Student: The target is a DUF4926 domain-containing protein.

Target sequence: MDERFLVELTYKGEVLKYDAEVRNYGYVQKVAVDIDGLLVQFEPDEEGCYRALISPEQVNSKDNKLEIGLLQAIAQKLESLQP

Starting nanobody: QVQLVESGGGMVQPGGSLRLSCAASGFTFGDYSMSWVRRAPGKGPEWVSYISDLSAVLLYADSVKGRFTISRDNAKNTLYLQMNSLKPEDTALYYCARSDADRFEPDYWGQGTQVTVSS

A model of the two together, with the target as the first chain:
Amino acid sequence: MDERFLVELTYKGEVLKYDAEVRNYGYVQKVAVDIDGLLVQFEPDEEGCYRALISPEQVNSKDNKLEIGLLQAIAQKLESLQP
Amino acid sequence: QVQLVESGGGMVQPGGSLRLSCAASGFTFGDYSMSWVRRAPGKGPEWVSYISDLSAVLLYADSVKGRFTISRDNAKNTLYLQMNSLKPEDTALYYCARSDADRFEPDYWGQGTQVTVSS
Repeated sequence: MDERFLVELTYKGEVLKYDAEVRNYGYVQKVAVDIDGLLVQFEPDEEGCYRALISPEQVNSKDNKLEIGLLQAIAQKLESLQP
Repeated sequence: QVQLVESGGGMVQPGGSLRLSCAASGFTFGDYSMSWVRRAPGKGPEWVSYISDLSAVLLYADSVKGRFTISRDNAKNTLYLQMNSLKPEDTALYYCARSDADRFEPDYWGQGTQVTVSS
């Protein structure tokens, strides 16, 4: 666990803020984002674009309603924070 | 007219690899999410993998995680599934499926391509 930061974005007209943490796994950095208590891993592809890796359990849980659009917006925000 | 045509299936030994392709036509491919769904003999459909329209959201069934990689090339209107370390349990008819960009539930399927993994 190397660095913590805040991801701030506007989604559907609302400003949202999520705690995030950079994690190093050898040659790759991943970003764990806490979305209202649900920890979602984002990792860069070969071009530096971030992708959320989710599980069927996270999708099918009645208590966890991950929106594909929100995950894509967070990924885009993470991309914009890269140098 | 919407069309999804799968290819790349075949017979392979356990531990082998195959790459499936799905050629899409009749719609704006880049506006849709895509999935691979498989149906093993005597079983109902099993969701294998999903990729959102811009490739920013990926999902894998636990049984294939680490072995299969979904990808897409929106410029070629093509969806891919790279399958490594294949097991006999992966034997199934594999379908390419389309969903609206913000949904997981498919609205169109292809005809499927057969993958058989046996000694």

Tutor: All structures and changes in binding discussed here are computed predictions, not laboratory measurements.

Student: Numbering sequentially along each chain, what does L59Y in the nanobody's CDR2 do?

Tutor: Binder L59 rests against target I54, S55, P56 and V59. Tyrosine is predicted to leave the stability of the complex about the same, so the start remains the running best. The ring keeps target I54 and P56 but loses the other two, while the backbone of binder L54 gains a hydrogen bond to target Q72. These changes may offset each other.

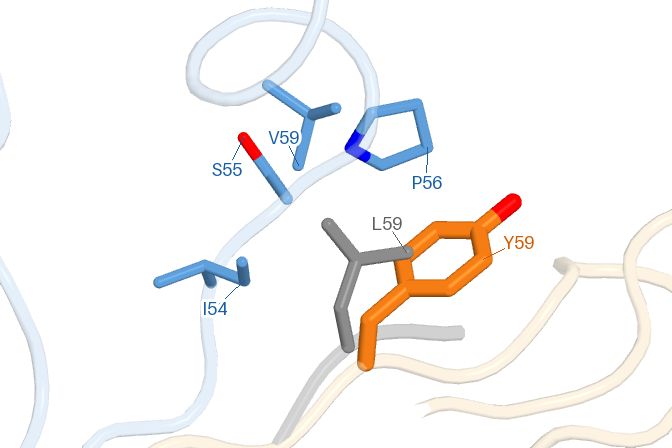
Binder L59Y, with the old side chain in gray, the new one in orange, and target I54, S55, P56 and V59 in blue. These views use one predicted model apiece and draw its polar contacts as dashes; some don't hold up in repeat predictions, and the text doesn't count them.

Student: What about L58I, next door?

Tutor: Binder L58 lies against target R51 and L53, and its backbone hydrogen-bonds to that of A52 and I54 on the same target strand. Isoleucine is predicted to destabilize the complex greatly. No reliable binding arrangement emerges, so I can only infer that branching close to the backbone disturbs this pairing.

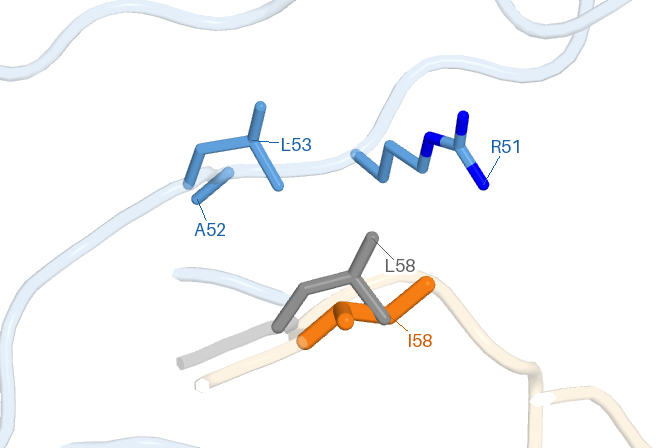
Binder L58I beside target R51, A52 and L53.

Student: And L58E?

Tutor: This replaces the same leucine lying on target R51 and L53, and a large destabilization is predicted. The binder has no dependable placement. Glutamate could in principle pair with arginine, but both results suggest that leucine's particular nonpolar shape matters more.

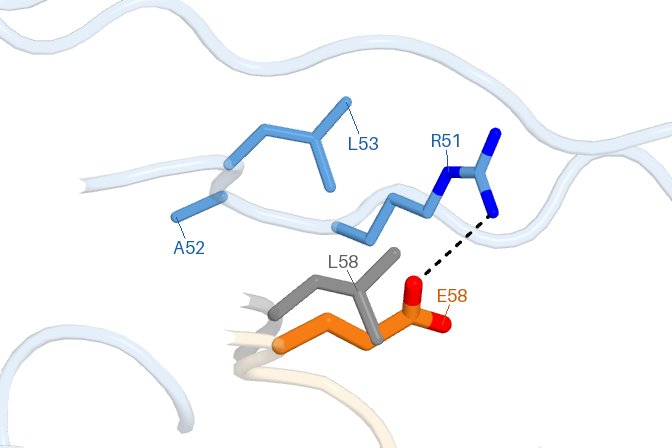
Binder L58E beside target R51, A52 and L53.

Student: How does L59K fare?

Tutor: Putting lysine where leucine meets target I54, S55, P56 and V59 is predicted to destabilize the complex severely. Its contacts are uncertain, but a charge probably suits this mostly nonpolar patch poorly.

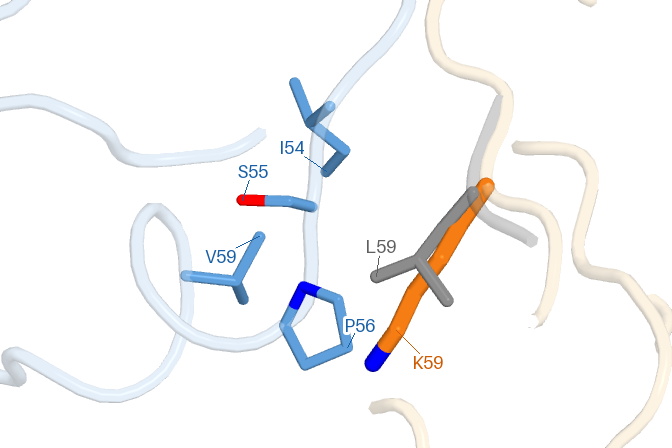
Binder L59K with target I54, S55, P56 and V59.

Student: What happens with V57L, also in CDR2?

Tutor: Binder V57 nestles against target I54 on the strand and L71 on a helix. Leucine is predicted to be strongly destabilizing. No trustworthy pose results, perhaps because the space between strand and helix cannot take a longer side chain.

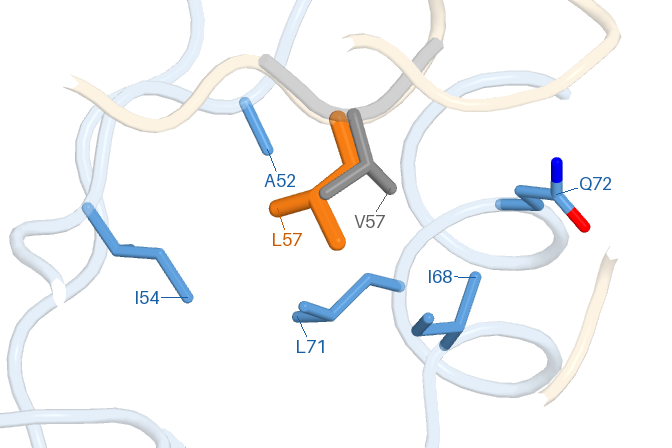
Binder V57L among target A52, I54, I68, L71 and Q72.

Student: And L59W?

Tutor: The leucine on target I54, S55, P56 and V59 becomes tryptophan, which is predicted to destabilize the complex greatly. The geometry is unresolved. Since tyrosine is tolerated, the likely problem is the bulk of the double ring rather than aromaticity.

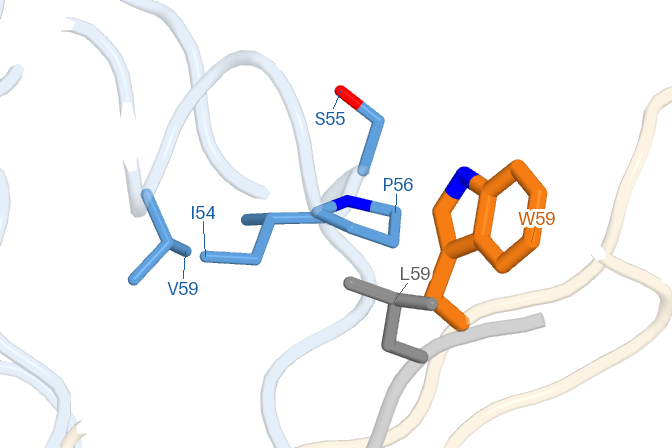
Binder L59W with target I54, S55, P56 and V59.

Student: What does V57I do?

Tutor: It adds one carbon to the valine touching target I54 and L71. The prediction is a large destabilization, with no reliable pose. Isoleucine keeps valine's branching near the backbone, so this points to a tight limit on size.

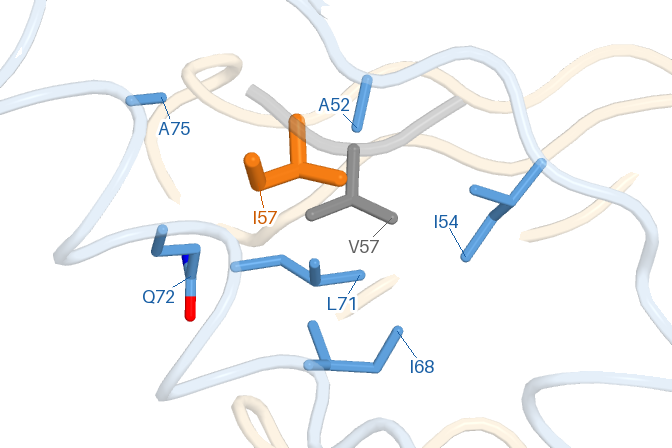
Binder V57I among target A52, I54, I68, L71, Q72 and A75.

Student: How about S52F?

Tutor: Binder S52, in CDR2, hydrogen-bonds to Q72 on the target helix. Phenylalanine is predicted to destabilize the complex sharply. Its position cannot be established, but it removes the hydroxyl and plausibly crowds the helix.

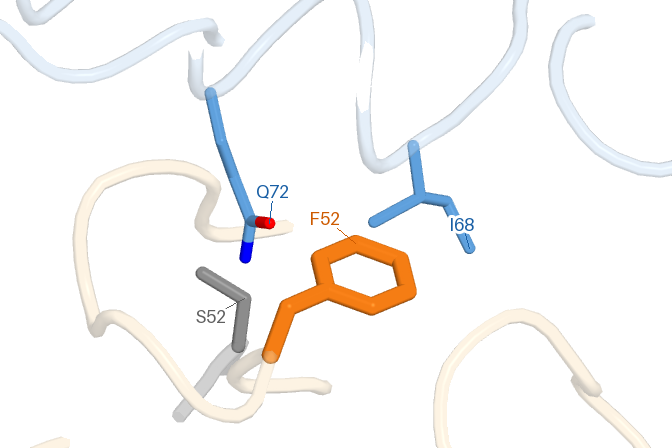
Binder S52F near target I68 and Q72.

Student: What comes of S55G?

Tutor: Binder S55, in CDR2, only grazes target R51. Glycine is predicted to stabilize the complex, and this design becomes the running best. The glycine just brushes target R51 and Q72, but the backbones of binder L54 and A56 gain hydrogen bonds to target Q72. Glycine's flexibility may let the loop turn toward that glutamine.

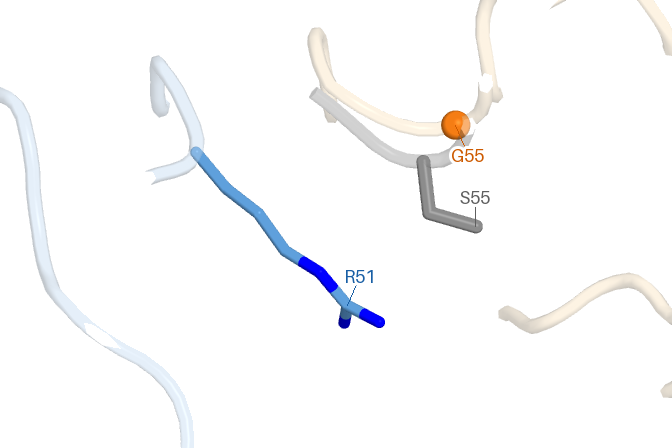
Binder S55G near target R51.

Student: With S55G carried forward, what does A56S do?

Tutor: Binder A56 pairs backbone to backbone with target A52, and it meets target Q72 through packing and a backbone hydrogen bond. Predicted stability is essentially unchanged, so alanine stays. Serine keeps the pairing and hydrogen-bonds to target Q72, which now packs against binder V57 instead. This looks like an even trade.

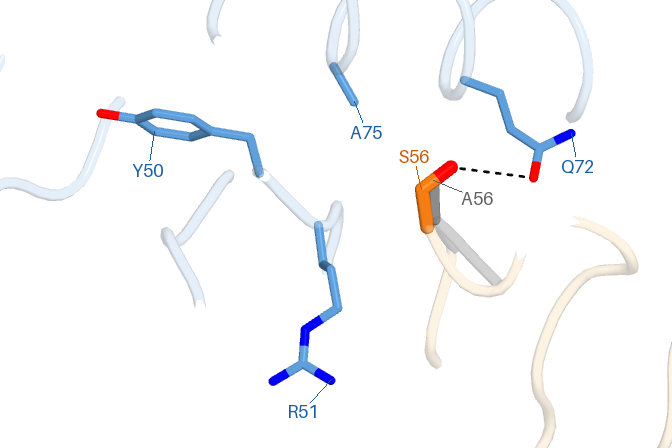
Binder A56S with target Y50, R51, Q72 and A75.

Student: And S52D?

Tutor: Aspartate replaces the serine that hydrogen-bonds to target Q72. It is predicted to stabilize the complex, so the running best now carries S52D and S55G. Binder D52 still bonds to that glutamine, although binder L54 and A56 lose their backbone bonds to it and A56 loses its packing there. A carboxylate may accept a hydrogen bond from the amide well enough to outweigh those losses.

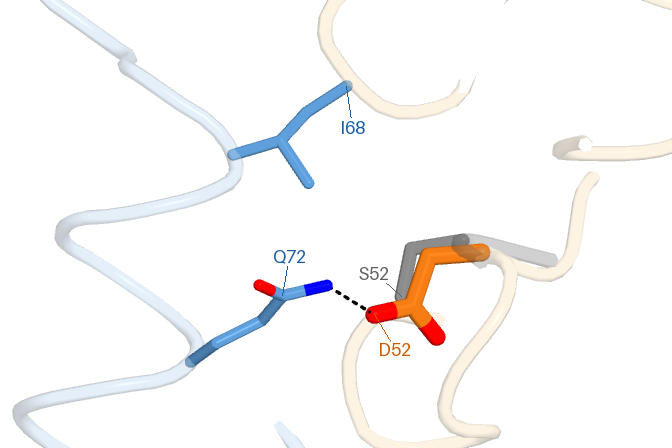
Binder S52D near target I68 and Q72.

Student: What does A56S do in this new setting?

Tutor: Binder A56 now has only its backbone pairing with target A52. Serine is predicted neither to stabilize nor to destabilize the complex appreciably, and it is not kept. The pairing persists, presumably because either small side chain allows it.

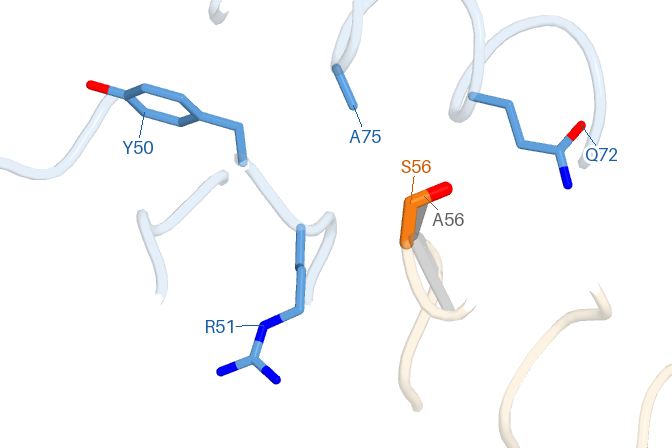
Binder A56S beside target Y50, R51, Q72 and A75.

Student: What about G55S, which restores the original serine?

Tutor: Binder G55 makes only glancing contact with target R51. Predicted stability holds about level, and the running best keeps glycine. Serine touches that arginine just as lightly. Glycine may matter less once binder D52 is present, since the backbone bonds that came with it are already gone.

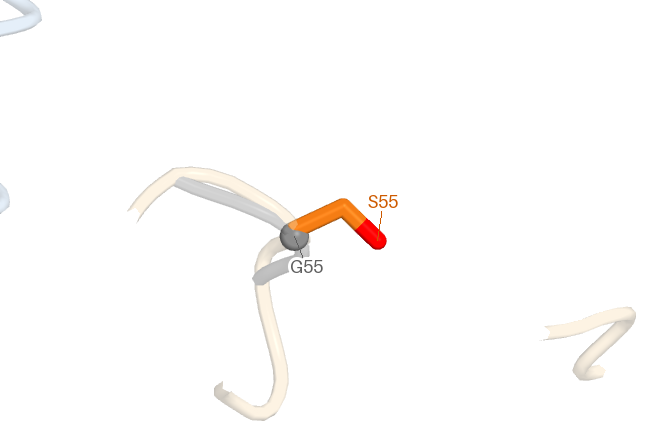
Binder G55S, with no target residue close enough to be drawn.

Student: How does D53H fare?

Tutor: Binder D53, in CDR2, also hydrogen-bonds to target Q72. Histidine is predicted to destabilize the complex greatly. It hardly reaches the glutamine, and a contact gained between binder L59 and target V59 does not compensate. Losing the carboxylate's hydrogen bond is the likely cause.

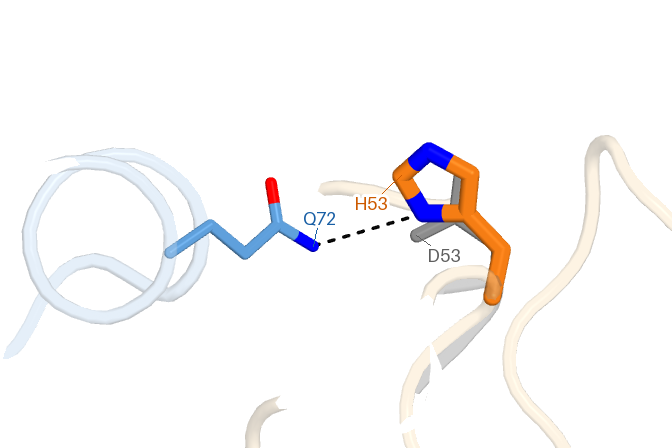
Binder D53H near target Q72.

Student: What about P106L, in CDR3?

Tutor: Binder P106 has no consistent contact with the target. A large destabilization is predicted for leucine. It makes no lasting contact either, while binder D52 and V57 gain packing against target I68, and the backbone of binder G55 bonds to target R51. These contacts do not explain the result, though proline may help hold CDR3 in shape.

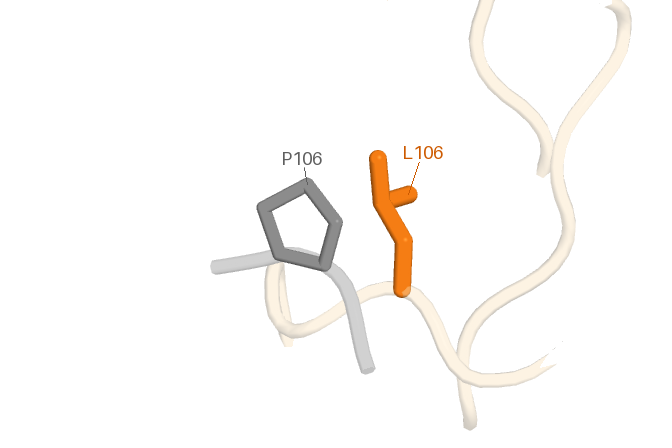
Binder P106L, with no target residue near enough to be shown.

Student: And V57Y?

Tutor: Exchanging the valine on target I54 and L71 for tyrosine is predicted to destabilize the complex severely. No dependable arrangement appears. As with leucine and isoleucine, the side chain is probably too large for the site.

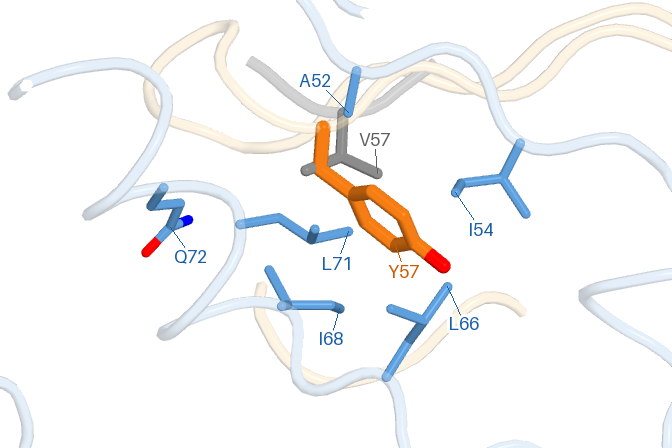
Binder V57Y among target A52, I54, L66, I68, L71 and Q72.

Student: Which design is best overall?

Tutor: The one carrying S52D and S55G, which is predicted to form a far more stable complex than the start.

Final nanobody: QVQLVESGGGMVQPGGSLRLSCAASGFTFGDYSMSWVRRAPGKGPEWVSYIDDLGAVLLYADSVKGRFTISRDNAKNTLYLQMNSLKPEDTALYYCARSDADRFEPDYWGQGTQVTVSS

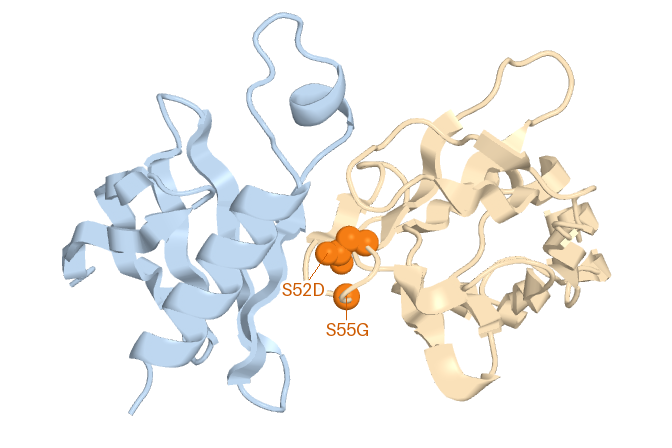
The whole final complex, with the target in pale blue, the binder in pale orange, and the S52D and S55G substitutions as orange spheres.

Student: So what does this target want from a binder?

Tutor: The predictions favor a CDR2 that engages both the target's strand and its neighboring helix. The backbones of binder A56 and L58 pair with target A52 and I54, while binder D52 and D53 hydrogen-bond to target Q72 and binder L54 leans against it. Binder F104 covers target I54, V59 and I68, and framework W47 meets target V59, though neither is varied here.

On the binder, the favored side chains are aspartate at 52 and 53, a compact valine at 57 against target I54 and L71, and leucine at 58. Position 59 accepts leucine or tyrosine, 56 accepts alanine or serine, and 55 accepts glycine or serine once D52 is present.

The predictions argue against phenylalanine at 52, histidine at 53, enlarging V57, isoleucine or glutamate at 58, and lysine or tryptophan at 59. They also favor keeping binder P106, even though it has no steady contact with the target.